The target is a chemosensory protein from Arctia plantaginis, possibly just one domain of it: MKLLLLLSTLVTLAVTAPSKETEILRDFDIDALFSNDEQRQAIFDCLLDKSPCGDTQRIKDSVIKIIKNKCGECNPEEKQKYERLMKTFHDKYGAVYNELMKKI

The starting nanobody, numbered sequentially like the target, is: QVQLQESGGGLVQAGGSLRLSCAASGTIYVPFIMGWYRQAPGKQREWVAGITYSGRTKYADFVKGRFTISRDNAKNTVFLQMNSLKPEDTAVYYCNRSLVFYEPDDGPWGKGTQVTVSS

Modelled complex:
Amino acid sequence: MKLLLLLSTLVTLAVTAPSKETEILRDFDIDALFSNDEQRQAIFDCLLDKSPCGDTQRIKDSVIKIIKNKCGECNPEEKQKYERLMKTFHDKYGAVYNELMKKI
Amino acid sequence: QVQLQESGGGLVQAGGSLRLSCAASGTIYVPFIMGWYRQAPGKQREWVAGITYSGRTKYADFVKGRFTISRDNAKNTVFLQMNSLKPEDTAVYYCNRSLVFYEPDDGPWGKGTQVTVSS
């Protein structure tokens, strides 16, 4: 009983603990990103290693990690947002999407 | 690099109002959340409110209902309307950008704007 409670507590903390990457996904303003061509292109160039990321390095690190683990640490609301983001990315910016998937 | 300039602070009586402004310039503004933070003497800086470019807002529990964050995207300016001010609201107020509502970016802070609420 006590060992099972300890394991349950440790598993719960490991599984339910928020990661910085899922918090960024939750709070990130996707609509703003897709509405500003200059800043969107700068983020795309950063993601594809075509230019230094500068201020957007944390966005790149988050995007790469979330895509690689297929939103495995996401809660259901974050997963729904992830799926909407990835569909929009693929549908509107398919060439960038495909190039990114090859690199990661 | 983003540059931040806070203004609109001052001395006000308890129950009064102030409107703070934060002018932001520099690279990569649009995808970041803009937030207000405050620091009273001898205390740690604390998050007050945040707003996304699209207008979604969140507030710390202690200011709910008294403060309203807003933004003017054409001017790259964020505002904090502070009503029903209390002496406990006395602090230097700062704006900063962030990727999550309550966690400020690592970049340099502005000078802030002093808010002093007298009883």
């Amino acid at each position: 009983m006590k060992l099972l409670l300890l394991l349950s507590t440790l598993v719960t903390l490991a599984v339910t603990a928020p990661s910085k990457e899922t918090e960024i996904l939750r709070d990130f303003d996707i609509d703003a990103l897709f509405s500003n061509d200059e800043q969107r292109q700068a983020i795309f160039d950063c993601l594809l290693d075509k230019s230094p990321c500068g201020d957007t390095q944390r966005i790149k690190d988050s995007v790469i990690k979330i895509i690689k683990n297929k939103c495995g640490e996401c809660n259901p609301e974050e997963k729904q947002k992830y799926e909407r983001l990835m569909k929009t990315f693929h549908d509107k910016y398919g060439a960038v999407y495909n190039e990114l998937m090859k690199k990661i | 690099q983003v540059q931040l300039q806070e203004s609109g602070g001052g001395l006000v009586q308890a129950g009064g109002s102030l409107r703070l402004s934060c002018a932001a310039s520099g690279t990569i503004y649009v995808p970041f959340i803009m937030g207000w933070y405050r620091q009273a003497p001898g205390k740690q800086r604390e998050w007050v409110a945040g707003i996304t470019y699209s207008g979604r807002t969140k507030y710390a529990d202690f200011v709910k209902g008294r403060f309203t964050i807003s933004r003017d995207n054409a001017k790259n300016t964020v505002f904090l309307q502070m009503n029903s001010l209390k002496p406990e609201d006395t602090a230097v107020y700062y704006c900063n950008r962030s990727l999550v509502f309550y966690e400020p970016d690592d970049g340099p802070w502005g000078k802030g704007t002093q808010v002093t609420v007298s009883s």

Every structure and outcome here is a computed view of the interface, with nothing measured in a lab.

The first variant pairs L99I with V100T in CDR3, where L99 rests on target I24, R58 and I59, and V100 on target E23 and I24. If we introduce both, we see much looser predicted binding. No reliable pose emerges, so it is only an inference that this largely nonpolar patch dislikes the altered branching or the added hydroxyl.

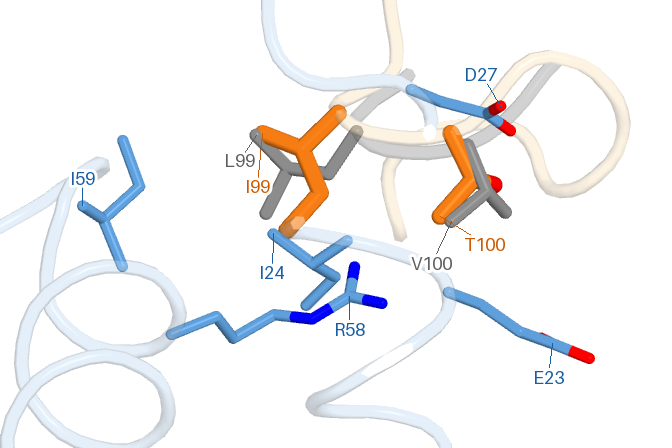
L99I and V100T are overlaid on the earlier pose near target E23, I24, R58 and I59, with old side chains gray, new ones orange and the target blue. Dashes in these pictures mark polar contacts in a single prediction; the text counts only contacts that most of the models share.

L99N changes only the leucine lying against target I24, R58 and I59. This variant is predicted to leave the binder far less able to bind. It cannot be placed with confidence, probably because a polar amide is a poor substitute for leucine between two isoleucines.

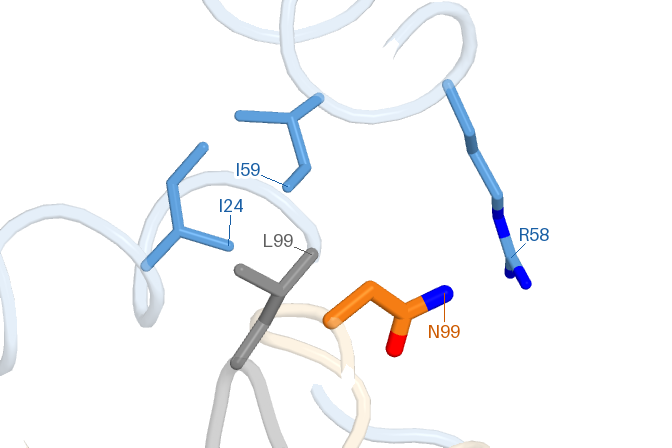
L99N is shown with target I24, R58 and I59.

Next, L99I comes with V30P in CDR1, where V30 touches target A32, N36 and Q39 and hydrogen-bonds to Q39 through its backbone. When these edits enter the incumbent, still the starting design, predicted binding is weakened. I99 keeps the leucine's partners, while P30 loses N36 and the hydrogen bond. Proline's lack of a backbone NH may matter, though neither edit is tested alone.

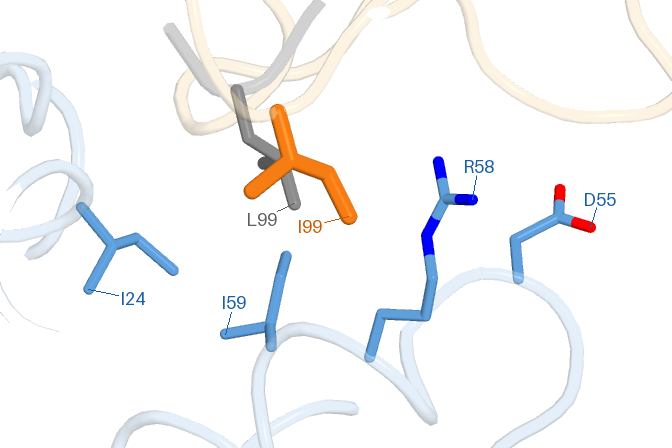
L99I is shown among target I24, D55, R58 and I59.

E103D shortens a CDR3 glutamate that forms a salt bridge with target K20 and sits near target E23. If we introduce it, we see tighter predicted binding, and this becomes the incumbent. D103 only grazes K20, but it no longer crowds E23, and binder K58 is no longer close to target R26. Relief of like-charge repulsion plausibly outweighs the lost bridge.

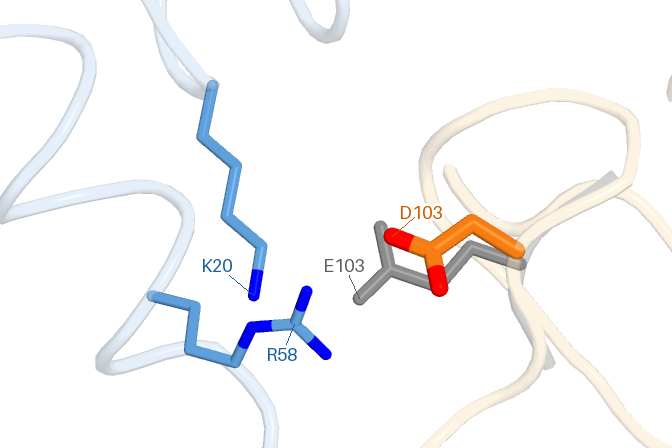
E103D is shown beside target K20 and R58.

S54G edits a CDR2 serine that hydrogen-bonds to target D29 through both backbone and side chain. The variant is expected to be less able to bind. G54 hardly reaches D29, and binder T52 and Y53 lose their hold on it too, although salt bridges appear elsewhere. The serine probably organizes the loop around that carboxylate.

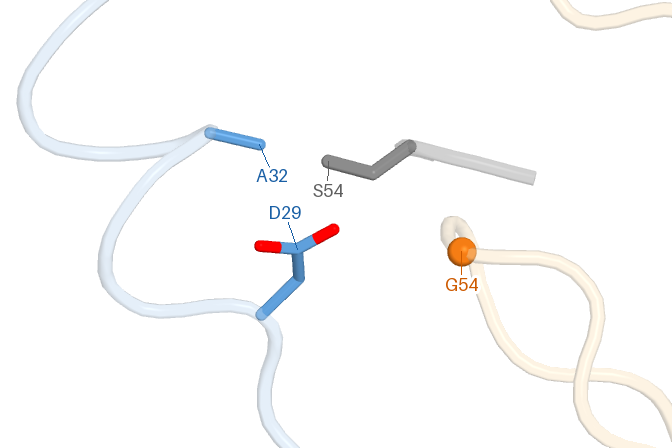
S54G is shown with target D29 and A32.

I28L changes a CDR1 residue resting on target T56, and L99I again changes the leucine on target I24, R58 and I59. When both enter the incumbent, modelled binding is weakened. I99 retains those contacts and adds target F28, but L28 leaves T56 and binder V30 loses its bond to target Q39. A disturbed CDR1 could explain this, without clearing L99I.

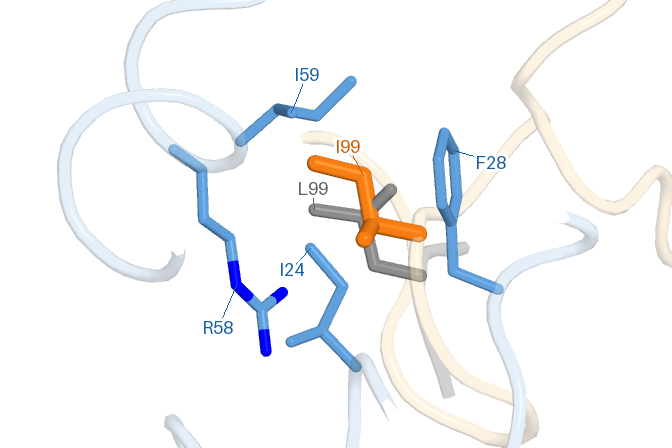
L99I is shown against target I24, F28, R58 and I59.

F32T and Y53M span two loops: F32 in CDR1 brushes target D55, while Y53 in CDR2 lies on target A32 and bonds to target D29 through its backbone. If we introduce the pair, we see much looser predicted binding. There is no dependable pose, so contacts cannot tell us which aromatic ring is missed.

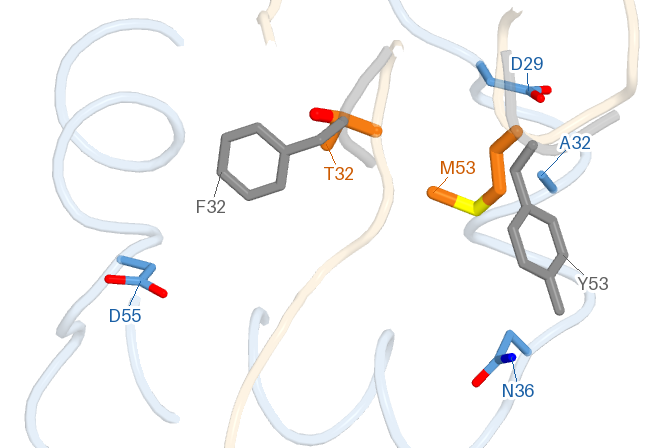
F32T and Y53M are overlaid on the earlier pose near target D29, A32, N36 and D55.

F32Y and Y53G replace the same two residues, one by target D55 and the other by target D29 and A32. This variant is predicted to leave the binder less able to bind. Y32 gains a hydrogen bond to the D55 backbone and contact with target I59, whereas G53 holds no lasting contact. The loss in CDR2 seems to cost more than the new hydroxyl returns.

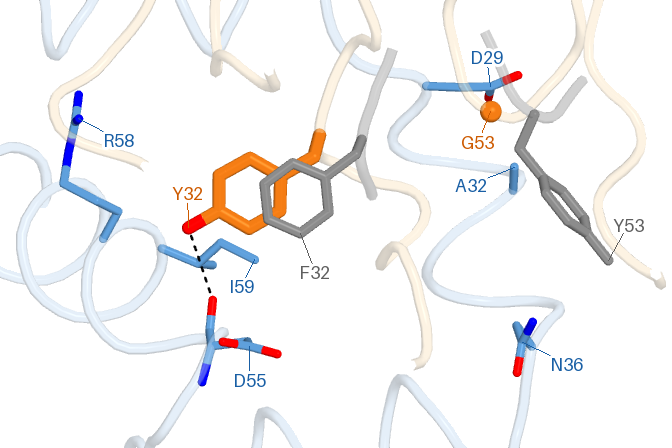
F32Y and Y53G are shown with target D29, A32, D55 and I59.

T52S and V100A trim two side chains, T52 against target D29 and V100 against target E23 and I24. When they enter the incumbent, predicted binding is greatly weakened. S52 merely skims target D27, and A100 keeps E23 but loses I24. Both smaller residues probably leave gaps that new contacts elsewhere fail to offset.

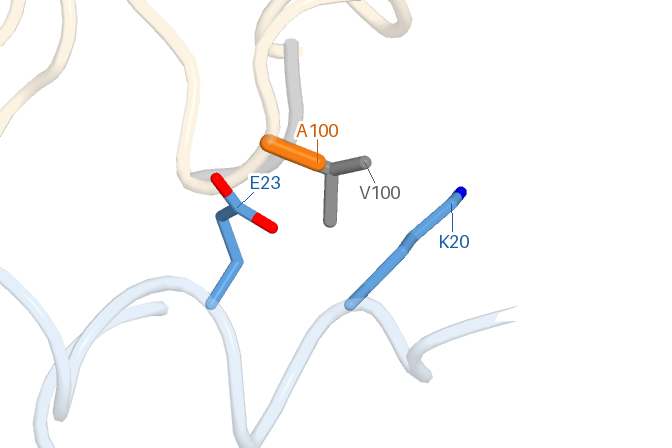
V100A is shown near target K20 and E23, with the old binder overlaid on the new pose.

I28F and R56Y put aromatics into CDR1 and CDR2. I28 touches target T56, while R56 bonds to the backbone of target D27 and lies near the like charge of target K81. If we introduce both, we see far looser computed binding. The rings may be hard to accommodate, but no trustworthy pose is available to check that.

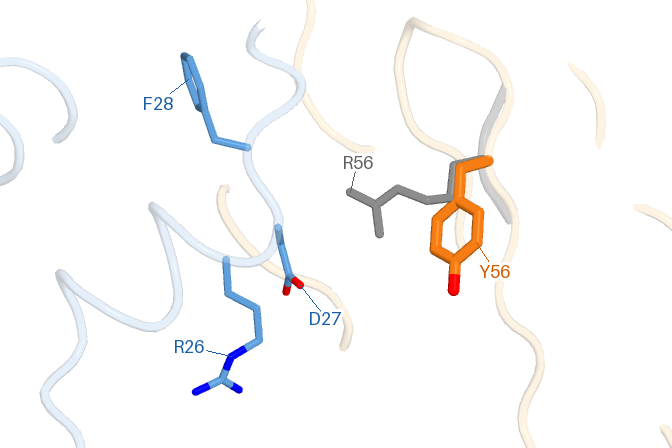
R56Y is overlaid on the earlier pose beside target R26, D27 and F28.

Y29I and F101M edit residues that hydrogen-bond through their backbones: Y29 to target Q39, and F101 to target D27, against which it also packs. The variant is expected to be less able to bind. I29 preserves its bond, but M101 nearly loses D27, and CDR2 loosens around target D29 even as CDR1 picks up contacts. The phenyl ring may help seat its own backbone.

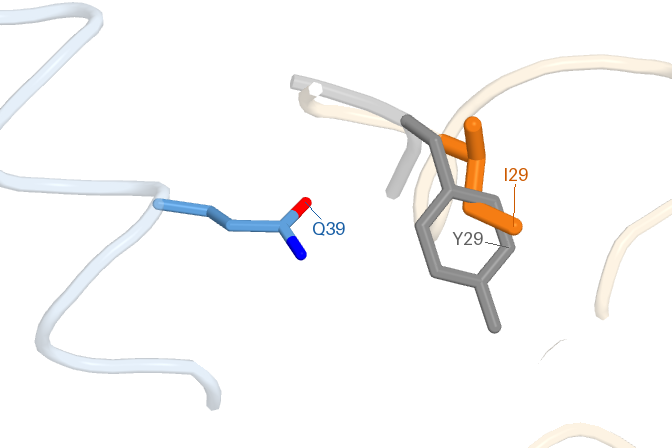
Y29I is shown with target Q39.

D103A and D105N remove two CDR3 charges, with D103 just reaching target K20 and D105 having no steady partner. When they enter the incumbent, predicted binding is essentially unchanged, and they are not kept. A103 makes no stable contact and N105 only brushes target R58. This fits the idea that E103D helped by removing repulsion.

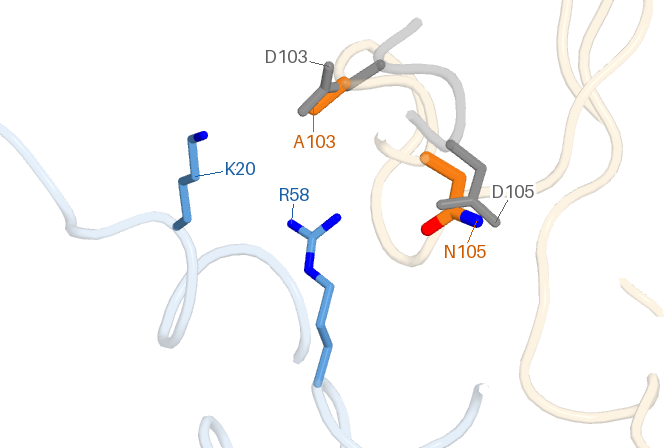
D103A and D105N are shown near target K20 and R58.

Y53I is paired with F101M, replacing the tyrosine at target D29 and A32 and the phenylalanine at target D27. If we introduce these, we see much looser predicted binding. I53 touches target A32 and L33 but loses the D29 bond, and M101 again scarcely meets D27. The pose shifts and CDR1 sheds contacts, suggesting that the original residues together help hold the binder in register.

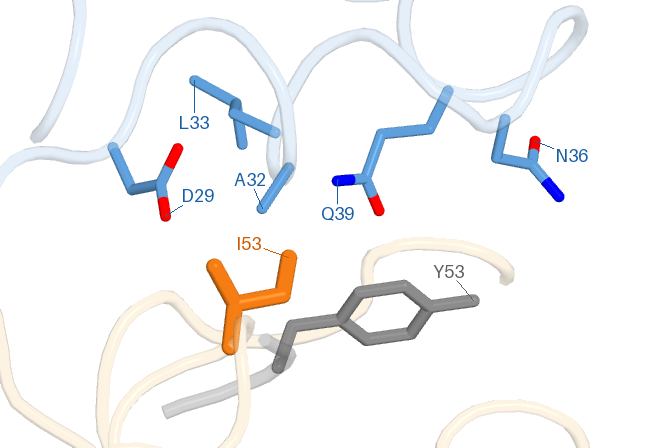
Y53I is shown among target D29, A32, L33 and N36.

T52I and Y53E alter neighbors that both engage target D29, with Y53 also lying on target A32. This variant is predicted to leave the binder far less able to bind. I52 makes only glancing contacts, E53 puts a negative charge beside D29, and binder V30 moves off target A32 and N36. Repulsion between the carboxylates is a likely contributor.

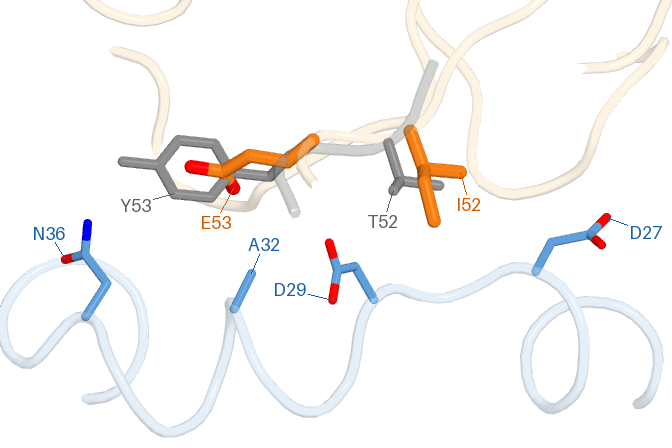
T52I and Y53E are shown with target D27, D29, A32 and N36.

L99E and V100A change the CDR3 pair covering target E23, I24, R58 and I59. When they enter the incumbent, modelled binding is sharply weakened. No convincing pose results. Presumably it is costly to bury a carboxylate against isoleucines while shrinking its neighbor, even with target R58 nearby.

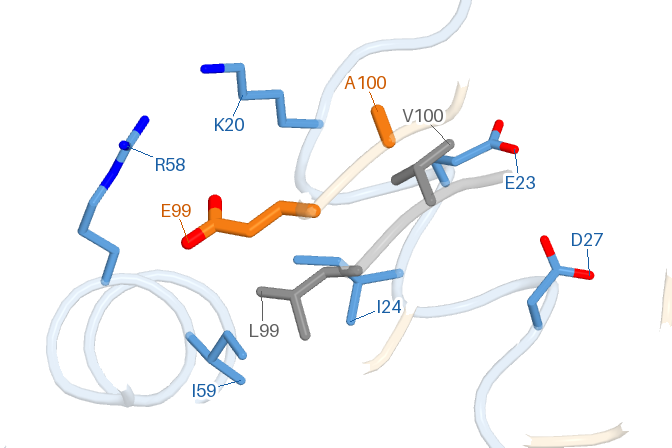
L99E and V100A are shown with target E23, I24, R58 and I59.

V30P and T52S edit the valine on target A32, N36 and Q39 and the threonine on target D29. If we introduce them together, we see much looser predicted binding. The binder has no well-defined placement, so contacts offer no explanation, though each edit has also appeared in another variant that fell behind.

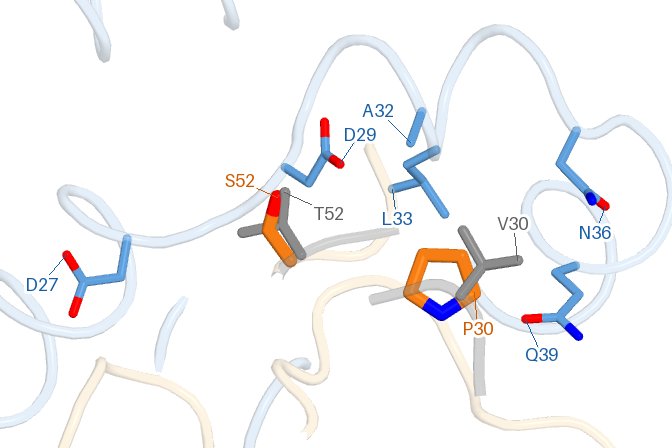
V30P and T52S are overlaid on the earlier pose near target D29, A32, N36 and Q39.

Y29R and P31F both fall in CDR1, where the Y29 backbone bonds to target Q39 and P31 sits on target F28, I43 and I59. The variant is predicted to be better able to bind, and becomes the incumbent. R29 trades the Q39 bond for packing and a salt bridge with target D55, while F31 keeps the proline's partners and adds target T56. Binder K58 also pairs with target D27. Better charge matching and fuller nonpolar packing may both contribute.

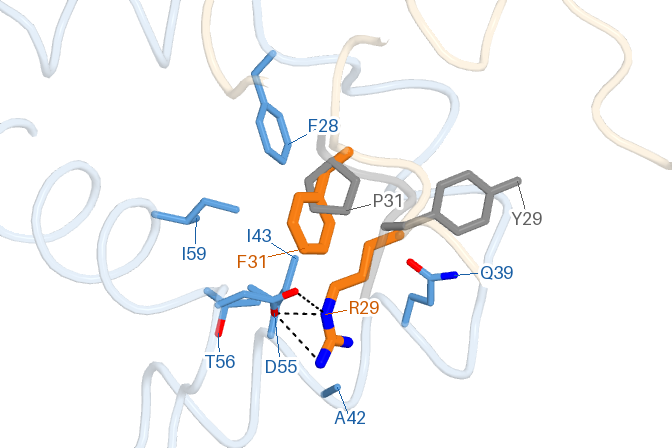
Y29R and P31F are shown with target F28, Q39, I43, D55, T56 and I59.

F31V and R97Y replace the ring on target F28, I43, T56 and I59 and a CDR3 arginine that bridges to target D55. When they enter the incumbent, predicted binding is improved, and both are kept. V31 touches target F28, L33 and I43, while Y97 only grazes D55. Elsewhere, the binder's I28 backbone bonds to target Q39, its I33 meets target D27, and its D106 pairs with target R58. Valine may let the loops settle differently, and binder R29 may make a second arginine at D55 unnecessary, but the two effects cannot be separated.

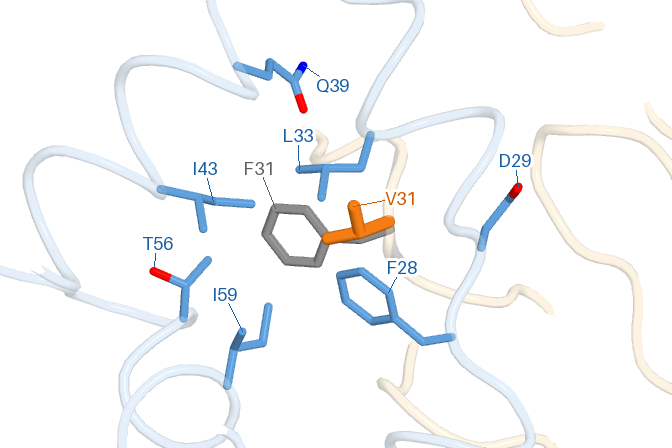
F31V is shown among target F28, L33, I43, T56 and I59.

The best design overall carries Y29R, P31V, R97Y and E103D, and is predicted to bind far better than the start: QVQLQESGGGLVQAGGSLRLSCAASGTIRVVFIMGWYRQAPGKQREWVAGITYSGRTKYADFVKGRFTISRDNAKNTVFLQMNSLKPEDTAVYYCNYSLVFYDPDDGPWGKGTQVTVSS

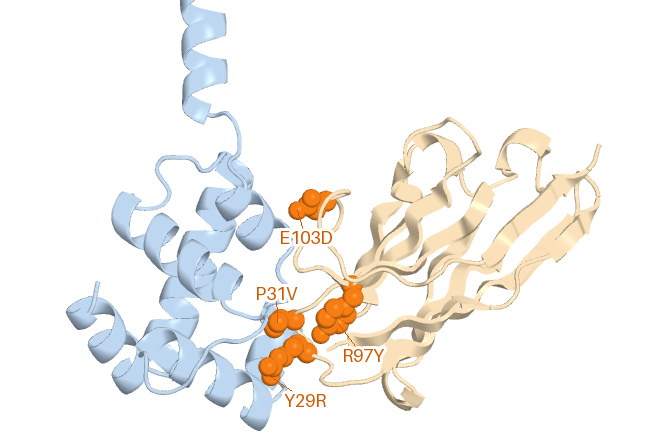
The whole final complex is shown with the target pale blue, the binder pale orange and side chains that differ from the start as orange spheres.

Against this target, the predictions favor nonpolar side chains on two patches. Binder L99 and V100 cover the one around target I24 and I59, while V30 and V31 cover the one around target F28, A32, L33 and I43. Position 31 accepts several nonpolar shapes, whereas every variant replacing V30, L99 or V100 falls behind, usually with another edit alongside.

They also favor hydrogen-bond donors and positive charges facing the target's acidic loop residues. Binder T52, Y53 and S54 surround target D29, with the small hydroxyl-bearing residue at 54 supported by a single edit. Binder F101, R56 and K58 engage target D27, and R29 meets target D55. The models prefer designs that keep the aromatics at 53 and 101 and the CDR1 backbone bonded to target Q39. What they disfavor is a polar residue at binder position 99, proline at 30, glycine at 53 or 54, and a glutamate that reaches toward target D29 or E23.